The target is a bacterial glutaredoxin.

Target sequence: MITRPIILTAEKLFNTTPIERSEEEQAAIDEQTRSMAMYEFQACPYCVKTRRALKRLNLKIECRDALNNQEYKQELTTKGGKFQVPCLRINDKDQDIWMYESSDIIKYLDQRFGSAVS

Starting antibody Fv, with each chain numbered sequentially: VH: QVQLQQSGPRLVRPSQTLSLTCAISGDSVNLNLRGWSWIRQSPSRGLEWLGRTLRIITPLNDYAVSVKSRITVNPDTSRNQFTLQLNSVTPEDTALYYCARSQLGRRLYGDYLDYWGQGTLVTVSS VL: QSALTQPASVSGSPGQSITISCTGTSSDTRYIDYISWYQQHPDKAPKVLLYEVSKRPSGVSSRFSGSKSGNTASLTISGLQAEDQADYHCSSSASLFSHVFGGGTKLTVL

Folding the sequences together gives this model.
């Protein structure tokens, strides 16, 4: 009796369940995220936190290894202006936007993709 | 040249909603990497940033913790303006209210307020 | 208490240089990296003087300069003039989701 409620509560606190959307809604979101990329290091704690947000929001944003890929490292440093991860790049036709700071990235993605409109 | 023209009531009763409008000329509320802020000033609190709508592809809104449960800032593309709504006002909301453009730095950080409206003194009293 | 602390007042004589400090109350020094400064004359809206610590918008006199050290940013006004008598405010935005002002400093030119 005492173990089941406690176990379920603990699992609920540590589990991240992705947003479920209709195929139509998810396809619209996936079209929007095609212009985005996340520059990251695999083991960086801030990058882990950001990847959890991508999973929770069910976002198919390309993750780019800026530690081991010289092209991504160069892009982040020169085009973004700072060798710092995580960094969200939004490259949409006339806009090349580089957003640093995991908390800002997560809040932006939450406001854009986490509402009932999704 | 960018100009910000404010309008709205100068007297609001307690518990009502304070609504202010800031009309933009020489720029557009719908352009990316443009932020639009409301600030207020009182003798007791000095300058106090209240909130901002910032367009990064879509509107991104942020509000000061002290008012976040009561405030809304909305862009209005059709009229090229942005608005402040502050619900459930009290006499402590009496202040000189400013709108301002938030200009972003090179890497989206370190925004600064480069153009300001003329100010609207709003009194909240019964 | 404000996240940015300024002296309540400073004074100086014409021709002198004065400095106004703005000190963060957080250990997060990123707030100091993004300090902007505003001049406000009586009954007027503030006008930006500096951003990102030391960058000057077009049309702002080179008499206004900025620097930082540790968790403190400084506005320096050289060659004080009578029209420099005003309130001076520092402000910072270290994230897309925060913006704070210091308490303001009244400058008196004697």
């Amino acid at each position: 009796m005492i173990t089941r409620p406690i176990i379920l509560t603990a699992e609920k606190l540590f589990n991240t369940t992705p947003i479920e959307r209709s195929e139509e809604e998810q396809a619209a979101i996936d079209e929007q995220t095609r212009s985005m990329a996340m520059y990251e290091f695999q083991a960086c704690p801030y990058c882990v936190k950001t990847r959890r947000a991508l999973k929770r929001l069910n976002l198919k944003i390309e993750c780019r290894d800026a530690l081991n890929n010289q092209e991504y490292k160069q892009e982040l440093t020169t085009k973004g202006g700072k060798f710092q991860v995580p960094c969200l790049r939004i490259n949409d036709k006339d806009q090349d936007i580089w957003m640093y700071e995991s908390s800002d990235i997560i809040k932006y993605l939450d406001q854009r993709f986490g509402s009932a409109v999704s | 040249q960018v100009q910000l023209q404010q309008s709205g009531p100068r007297l609001v009763r307690p518990s009502q909603t304070l609504s202010l409008t800031c009309a933009i000329s020489g720029d557009s509320v719908n352009l990316n990497l443009r932020g639009w802020s409301w600030i207020r000033q009182s003798p007791s609190r000095g300058l106090e940033w209240l909130g901002r709508t910032l367009r990064i592809i879509t509107p991104l809104n942020d509000y000061a913790v002290s008012v976040k449960s009561r405030i809304t800032v909305n862009p209005d593309t059709s009229r090229n303006q942005f608005t402040l709504q502050l619900n459930s006002v009290t006499p402590e909301d009496t202040a000189l209210y400013y709108c301002a453009r938030s200009q972003l730095g090179r890497r989206l950080y370190g925004d600064y307020l480069d153009y300001w409206g003329q100010g609207t003194l709003v009194t909240v009293s019964s | 208490q404000s996240a940015l602390t300024q002296p309540a007042s400073v004074s100086g004589s014409p021709g002198q240089s004065i400095t106004i400090s703005c000190t963060g109350t957080s250990s997060d020094t990123r707030y100091i990296d993004y300090i902007s400064w505003y001049q406000q004359h009586p009954d007027k809206a503030p006008k930006v003087l500096l951003y990102e610590v030391s960058k000057r918008p077009s049309g702002v006199s080179s008499r206004f300069s900025g620097s930082k050290s540790g968790n403190t940013a400084s506005l320096t006004i050289s060659g004080l003039q009578a029209e420099d008598q005003a309130d001076y405010h520092c402000s910072s935005s270290a994230s897309l989701f925060s913006h704070v002002f210091g308490g303001g400093t009244k400058l008196t030119v004697l």

Every structure and binding outcome here is a computed prediction, and nothing has been measured.

## Trial 1

Binding by the heavy R107Q/L108F variant is predicted to trail that of the baseline, our best design so far, which for now is the start. In CDR-H3, heavy Arg107 rests against target Gly81, and heavy Leu108 against target Ile97 and Met99. Their replacements only graze the surface, and heavy Tyr109 loses its hydrogen bond to target Asp104. The lost hydrophobic contact may matter, but we cannot separate the edits.

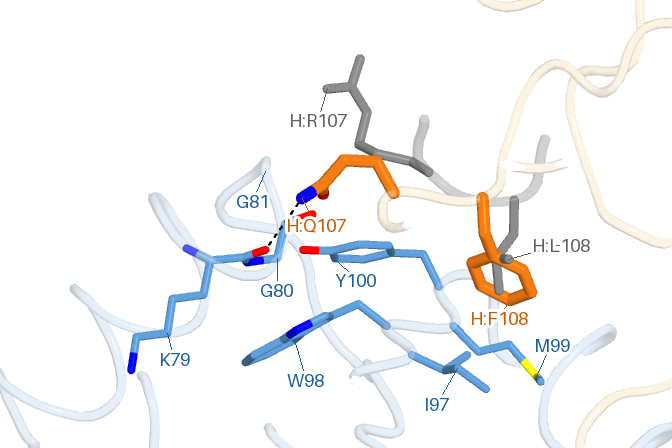
Heavy R107Q/L108F, with old side chains in gray, new ones in orange, and target residues including Gly81, Ile97, Trp98 and Met99 in blue. Dashes in these pictures mark polar contacts in a single prediction; the text follows the consensus of the predictions, so the two can differ.

## Trial 2

For predicted binding, heavy I56F is very harmful. Heavy Ile56, in CDR-H2, sits against target Ile97, Met99 and Tyr108. Phenylalanine also reaches target Ile90, but the backbone hydrogen bond to Tyr108 disappears, and heavy Ile57 and Thr58 lose contacts. The larger ring probably displaces its own loop.

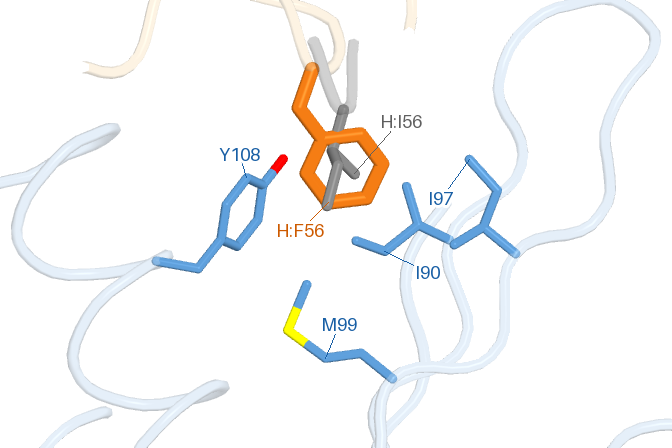
Heavy I56F with target Ile90, Ile97, Met99 and Tyr108.

## Trial 3

Here is the call for heavy Y109L/light S95D: predicted binding is down. Heavy Tyr109 hydrogen-bonds to target Asp104 and the backbone of target Tyr100, which a leucine side chain cannot do. Light Asp95, meanwhile, brings a negative charge close to that same Asp104. Either change could be costly.

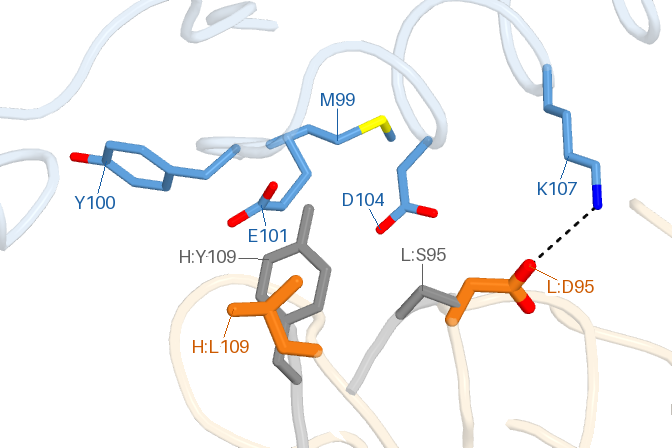
Heavy Y109L/light S95D with target Tyr100, Glu101 and Asp104.

## Trial 4

With heavy I57R, the binder likely ranks far below the baseline. Heavy Ile57 lies against target Gln95, Ile97 and Arg112. The variant cannot be placed reliably, so we have no new contacts to read, though a positive charge beside Arg112 is a plausible problem.

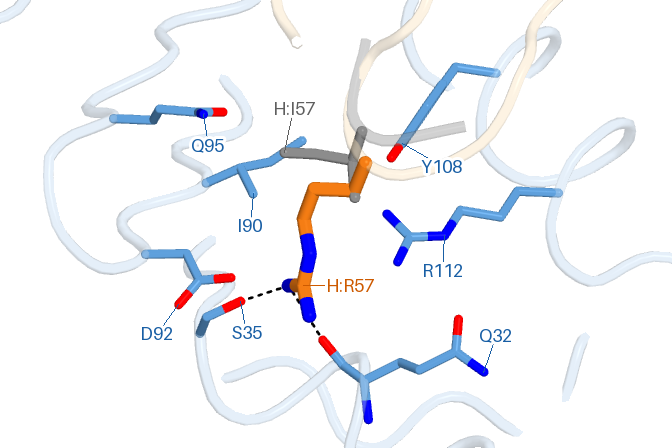
Heavy I57R with target Ile90, Asp92, Gln95 and Arg112.

## Trial 5

If we make the edit heavy I57F, the binder is expected to bind more strongly. Phenylalanine keeps the contact with target Ile97 and trades target Gln95 and Arg112 for Ile90 and Asp92. Heavy Asn32 also gains a hydrogen bond to target Gln95. A broad nonpolar ring seems to suit the isoleucines on these strands, and we carry it forward.

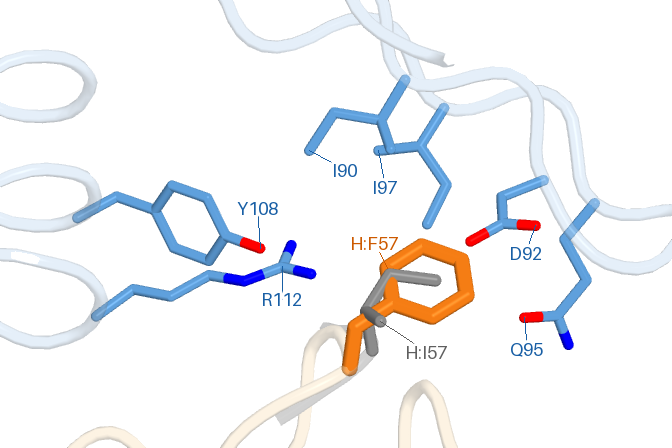
Heavy I57F with target Ile90, Asp92 and Ile97.

## Trial 6

When heavy L31S/light L96I is applied, modelled binding strengthens. Heavy position 31 makes no lasting target contact, before or after. Light Ile96 stays against target Met99 and Asp104, without leucine's backbone hydrogen bond.

Elsewhere, light Phe97 reaches target Tyr108 and heavy Arg106 bonds to the backbone of target Lys79, while heavy Asn32 and Arg107 each give up a contact. These exchanges offer no clear explanation. Both edits join the baseline.

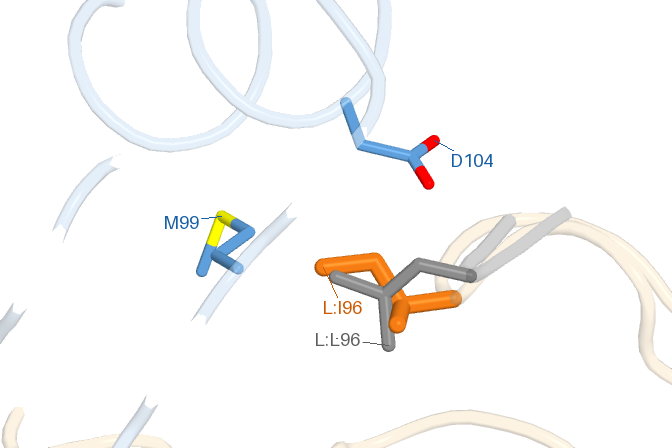
Light L96I with target Met99 and Asp104.

## Trial 7

Binding by the heavy L33I/F57P variant is predicted to fall far short of the baseline. Heavy position 33 touches target Ile97 either way. Heavy Pro57, however, leaves target Ile90, Asp92 and Ile97 and meets only Arg112. Losing the ring and constraining the backbone is the likelier cause, although that edit is not tested alone.

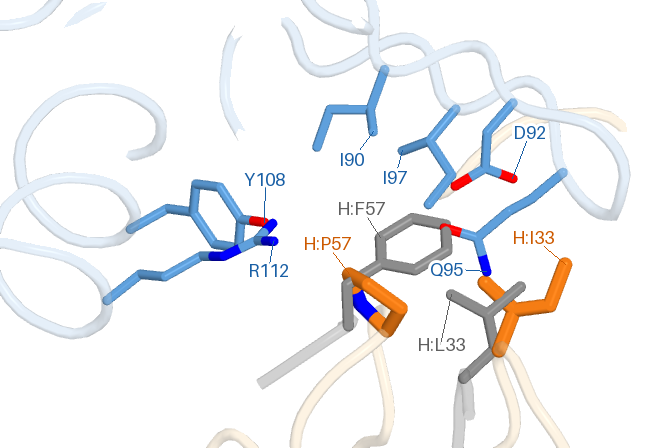
Heavy L33I/F57P with target Ile90, Asp92, Ile97 and Arg112.

## Trial 8

For computed binding, heavy T58S/N61Y is beneficial. Heavy Ser58 still touches target Arg112, and heavy Tyr61 keeps the backbone hydrogen bond to target Gln111, so the edited residues' contacts do not explain the gain. Nearby, heavy Asp62 in the framework settles against target Lys107, while heavy Leu60 and Arg106 each lose a contact. We keep both edits.

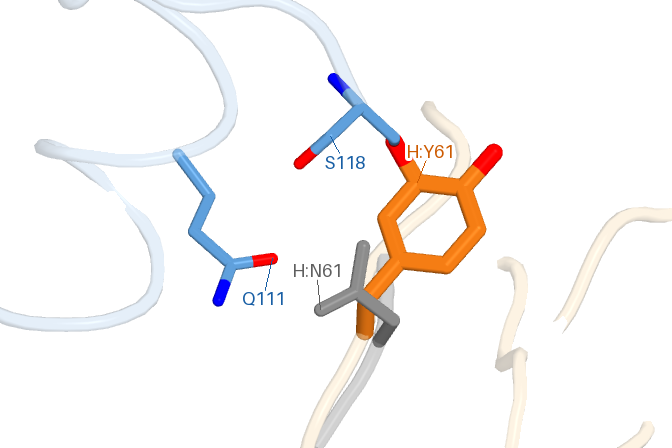
Heavy N61Y with target Gln111 and Ser118.

## Trial 9

The call for heavy L60I/light S95Y is that predicted binding stays about flat. Heavy Ile60 retains target Tyr108 and adds Gln111. Light Tyr95 replaces serine's hydrogen bond to target Asp104 with packing against Glu101 and Asp104, and heavy Asp62 loses its salt bridge to target Lys107. Gains and losses may cancel, and the baseline stands.

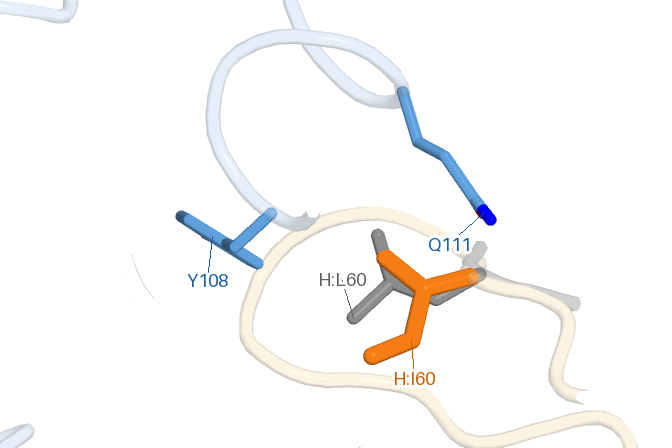
Heavy L60I with target Tyr108 and Gln111.

## Trial 10

With heavy L60N, the binder is expected to rank far below the baseline. Heavy Leu60 leans on the ring of target Tyr108, in a helix. Asparagine is similar in size but polar, and the variant has no dependable binding arrangement. We can only infer that this spot needs a nonpolar partner.

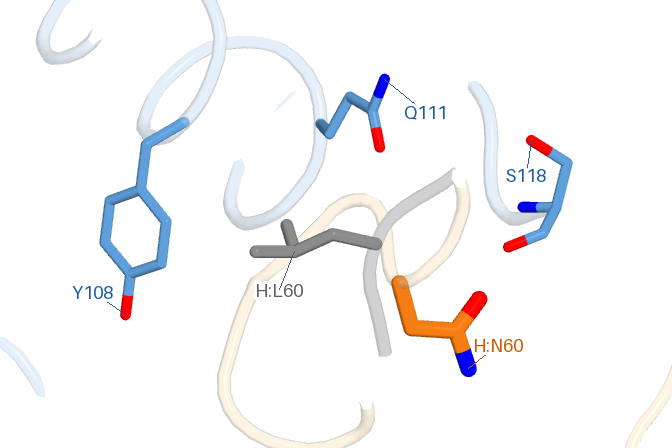
Heavy L60N, laid onto the earlier design's pose, with target Tyr108 and Gln111.

## Trial 11

If we introduce heavy Y61Q/light I96Y, the binder is predicted to bind less strongly. Heavy Gln61 preserves the backbone bond to target Gln111, and light Tyr96 still meets target Met99 and Asp104. The cost may fall on their neighbors: heavy Asp62 no longer packs against target Lys107, and light Phe97 leaves target Tyr108.

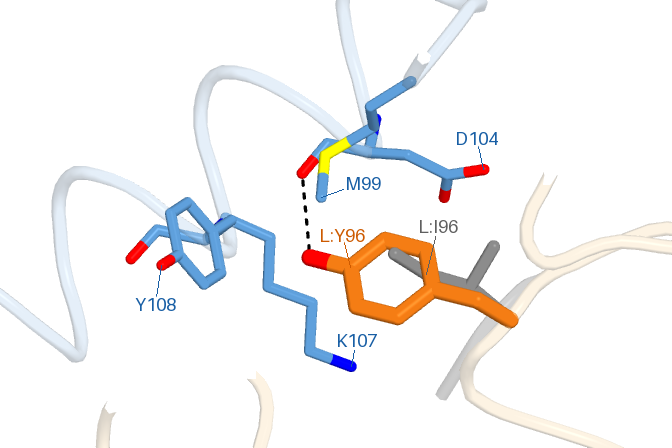
Light I96Y with target Met99, Asp104, Lys107 and Tyr108.

## Trial 12

When heavy L33H/Y109K is applied, modelled binding weakens. Heavy His33 keeps target Ile97 and adds a hydrogen bond to target Gln95. Heavy Lys109 loses tyrosine's bonds to target Asp104 and the Glu101 backbone, and forms no salt bridge with either acid. As with leucine earlier, the missing ring and hydroxyl may be the issue.

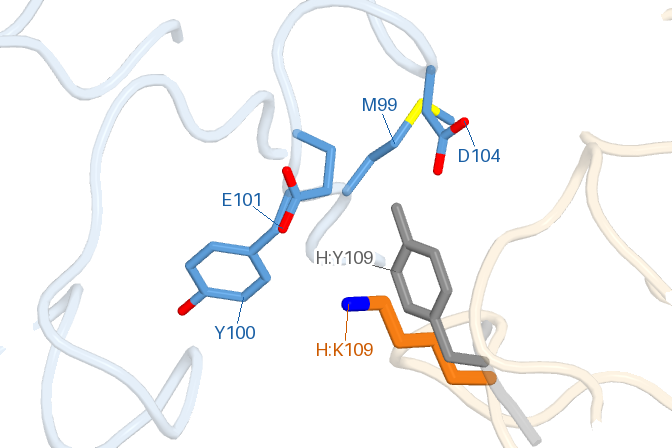
Heavy Y109K with target Tyr100, Glu101 and Asp104.

## Trial 13

Binding by the heavy I56T/R107H variant is computed to lag far behind the baseline. Heavy Thr56 remains against target Tyr108 and hydrogen-bonds to it. Heavy His107 keeps arginine's bond to the target backbone at Gly80, loses the one at Lys79, and touches target Trp98 and Tyr100. The whole binder shifts, and heavy Phe57 comes off target Ile97, which may outweigh the new contacts.

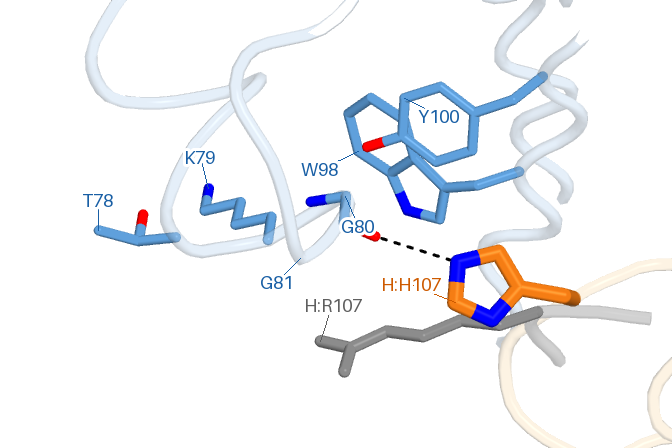
Heavy R107H with target Lys79, Gly80, Trp98 and Tyr100.

## Trial 14

For predicted binding, heavy L60F/light F97Y is harmful. Heavy Phe60 spreads beyond target Tyr108 to Lys107 and Gln111, but heavy Asp62 loses its packing against Lys107. Light Tyr97 keeps target Asp104 and Lys107 while losing Tyr108. The two larger side chains may crowd this face of the helix.

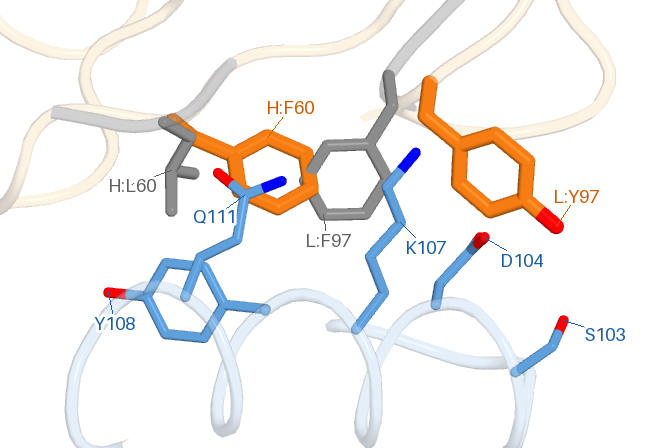
Heavy L60F/light F97Y with target Asp104, Lys107, Tyr108 and Gln111.

## Trial 15

Here is the call for heavy N32R/light R30I: predicted binding is sharply down. Heavy Arg32 trades a hydrogen bond to target Gln95 for salt bridges with target Asp92 and Asp94. Light Ile30 gives up the salt bridge to target Glu101, and heavy Ile56 loses its backbone bond to target Tyr108. The new charge pairs apparently do not compensate.

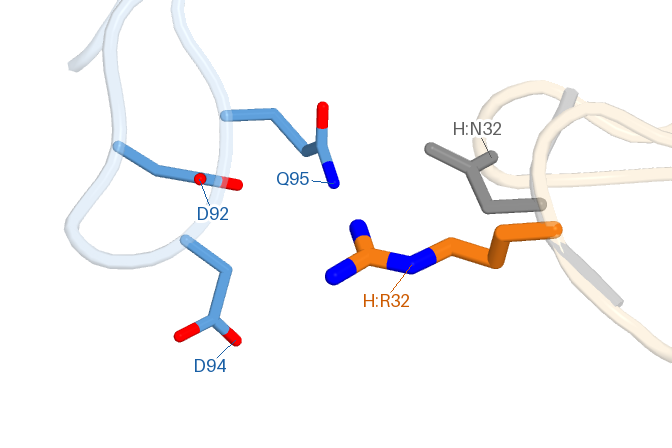
Heavy N32R with target Asp92, Asp94 and Gln95.

## Trial 16

With heavy L60D/L108M, the binder likely ranks far below the baseline. Heavy Leu60 covers target Tyr108, and heavy Leu108 covers target Ile97 and Met99. No trustworthy complex emerges for the variant. Trouble from a charged residue at heavy position 60 would fit the asparagine result, but methionine may contribute too.

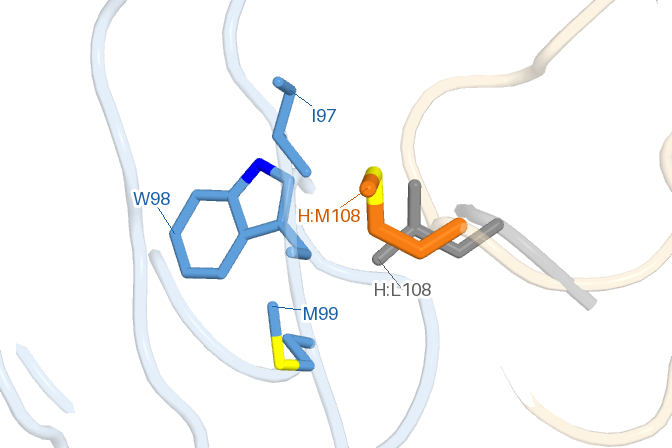
Heavy L108M with target Ile97, Trp98 and Met99.

## What this target wants

The best design is the one from trial 8, predicted to bind far better than the start. It carries heavy L31S/I57F/T58S/N61Y and light L96I.

Its sequence: VH: QVQLQQSGPRLVRPSQTLSLTCAISGDSVNSNLRGWSWIRQSPSRGLEWLGRTLRIFSPLYDYAVSVKSRITVNPDTSRNQFTLQLNSVTPEDTALYYCARSQLGRRLYGDYLDYWGQGTLVTVSS VL: QSALTQPASVSGSPGQSITISCTGTSSDTRYIDYISWYQQHPDKAPKVLLYEVSKRPSGVSSRFSGSKSGNTASLTISGLQAEDQADYHCSSSASIFSHVFGGGTKLTVL

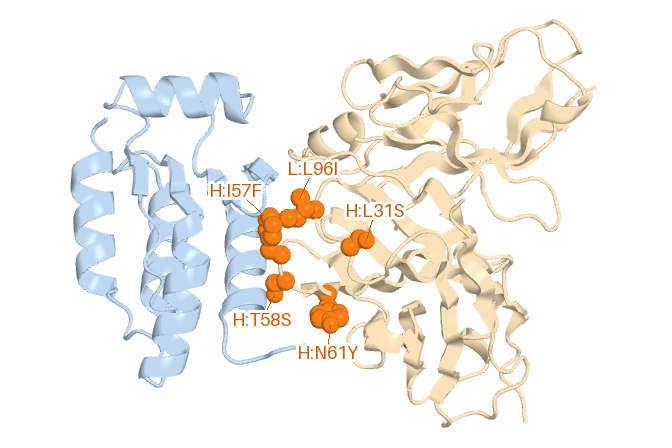
The final complex, with the target in pale blue, the binder in pale orange, and side chains that differ from the start as orange spheres.

The predictions favor nonpolar cover over target Ile90, Ile97, Met99 and Tyr108. Single edits give the clearest evidence, supporting isoleucine at heavy 56, phenylalanine at heavy 57 and leucine at heavy 60. Heavy Leu33 and Leu108, with light Ile96 and Phe97, complete that surface.

Around it, the favored design places specific polar partners, although the evidence here comes from paired edits. Heavy Tyr109 and light Ser95 hydrogen-bond to target Asp104, heavy Asn32 to target Gln95, and heavy Arg107 to the target backbone at Lys79 and Gly80. Light Arg30 pairs with target Glu101, and heavy Asp62 with target Lys107.

The predictions disfavor phenylalanine at heavy 56, arginine at heavy 57 and a polar residue at heavy 60. Less directly, they warn against proline at heavy 57, an acid beside target Asp104, and replacing heavy Tyr109 or light Arg30. Added contacts often come at a neighbor's expense, so we should judge each edit across the whole interface.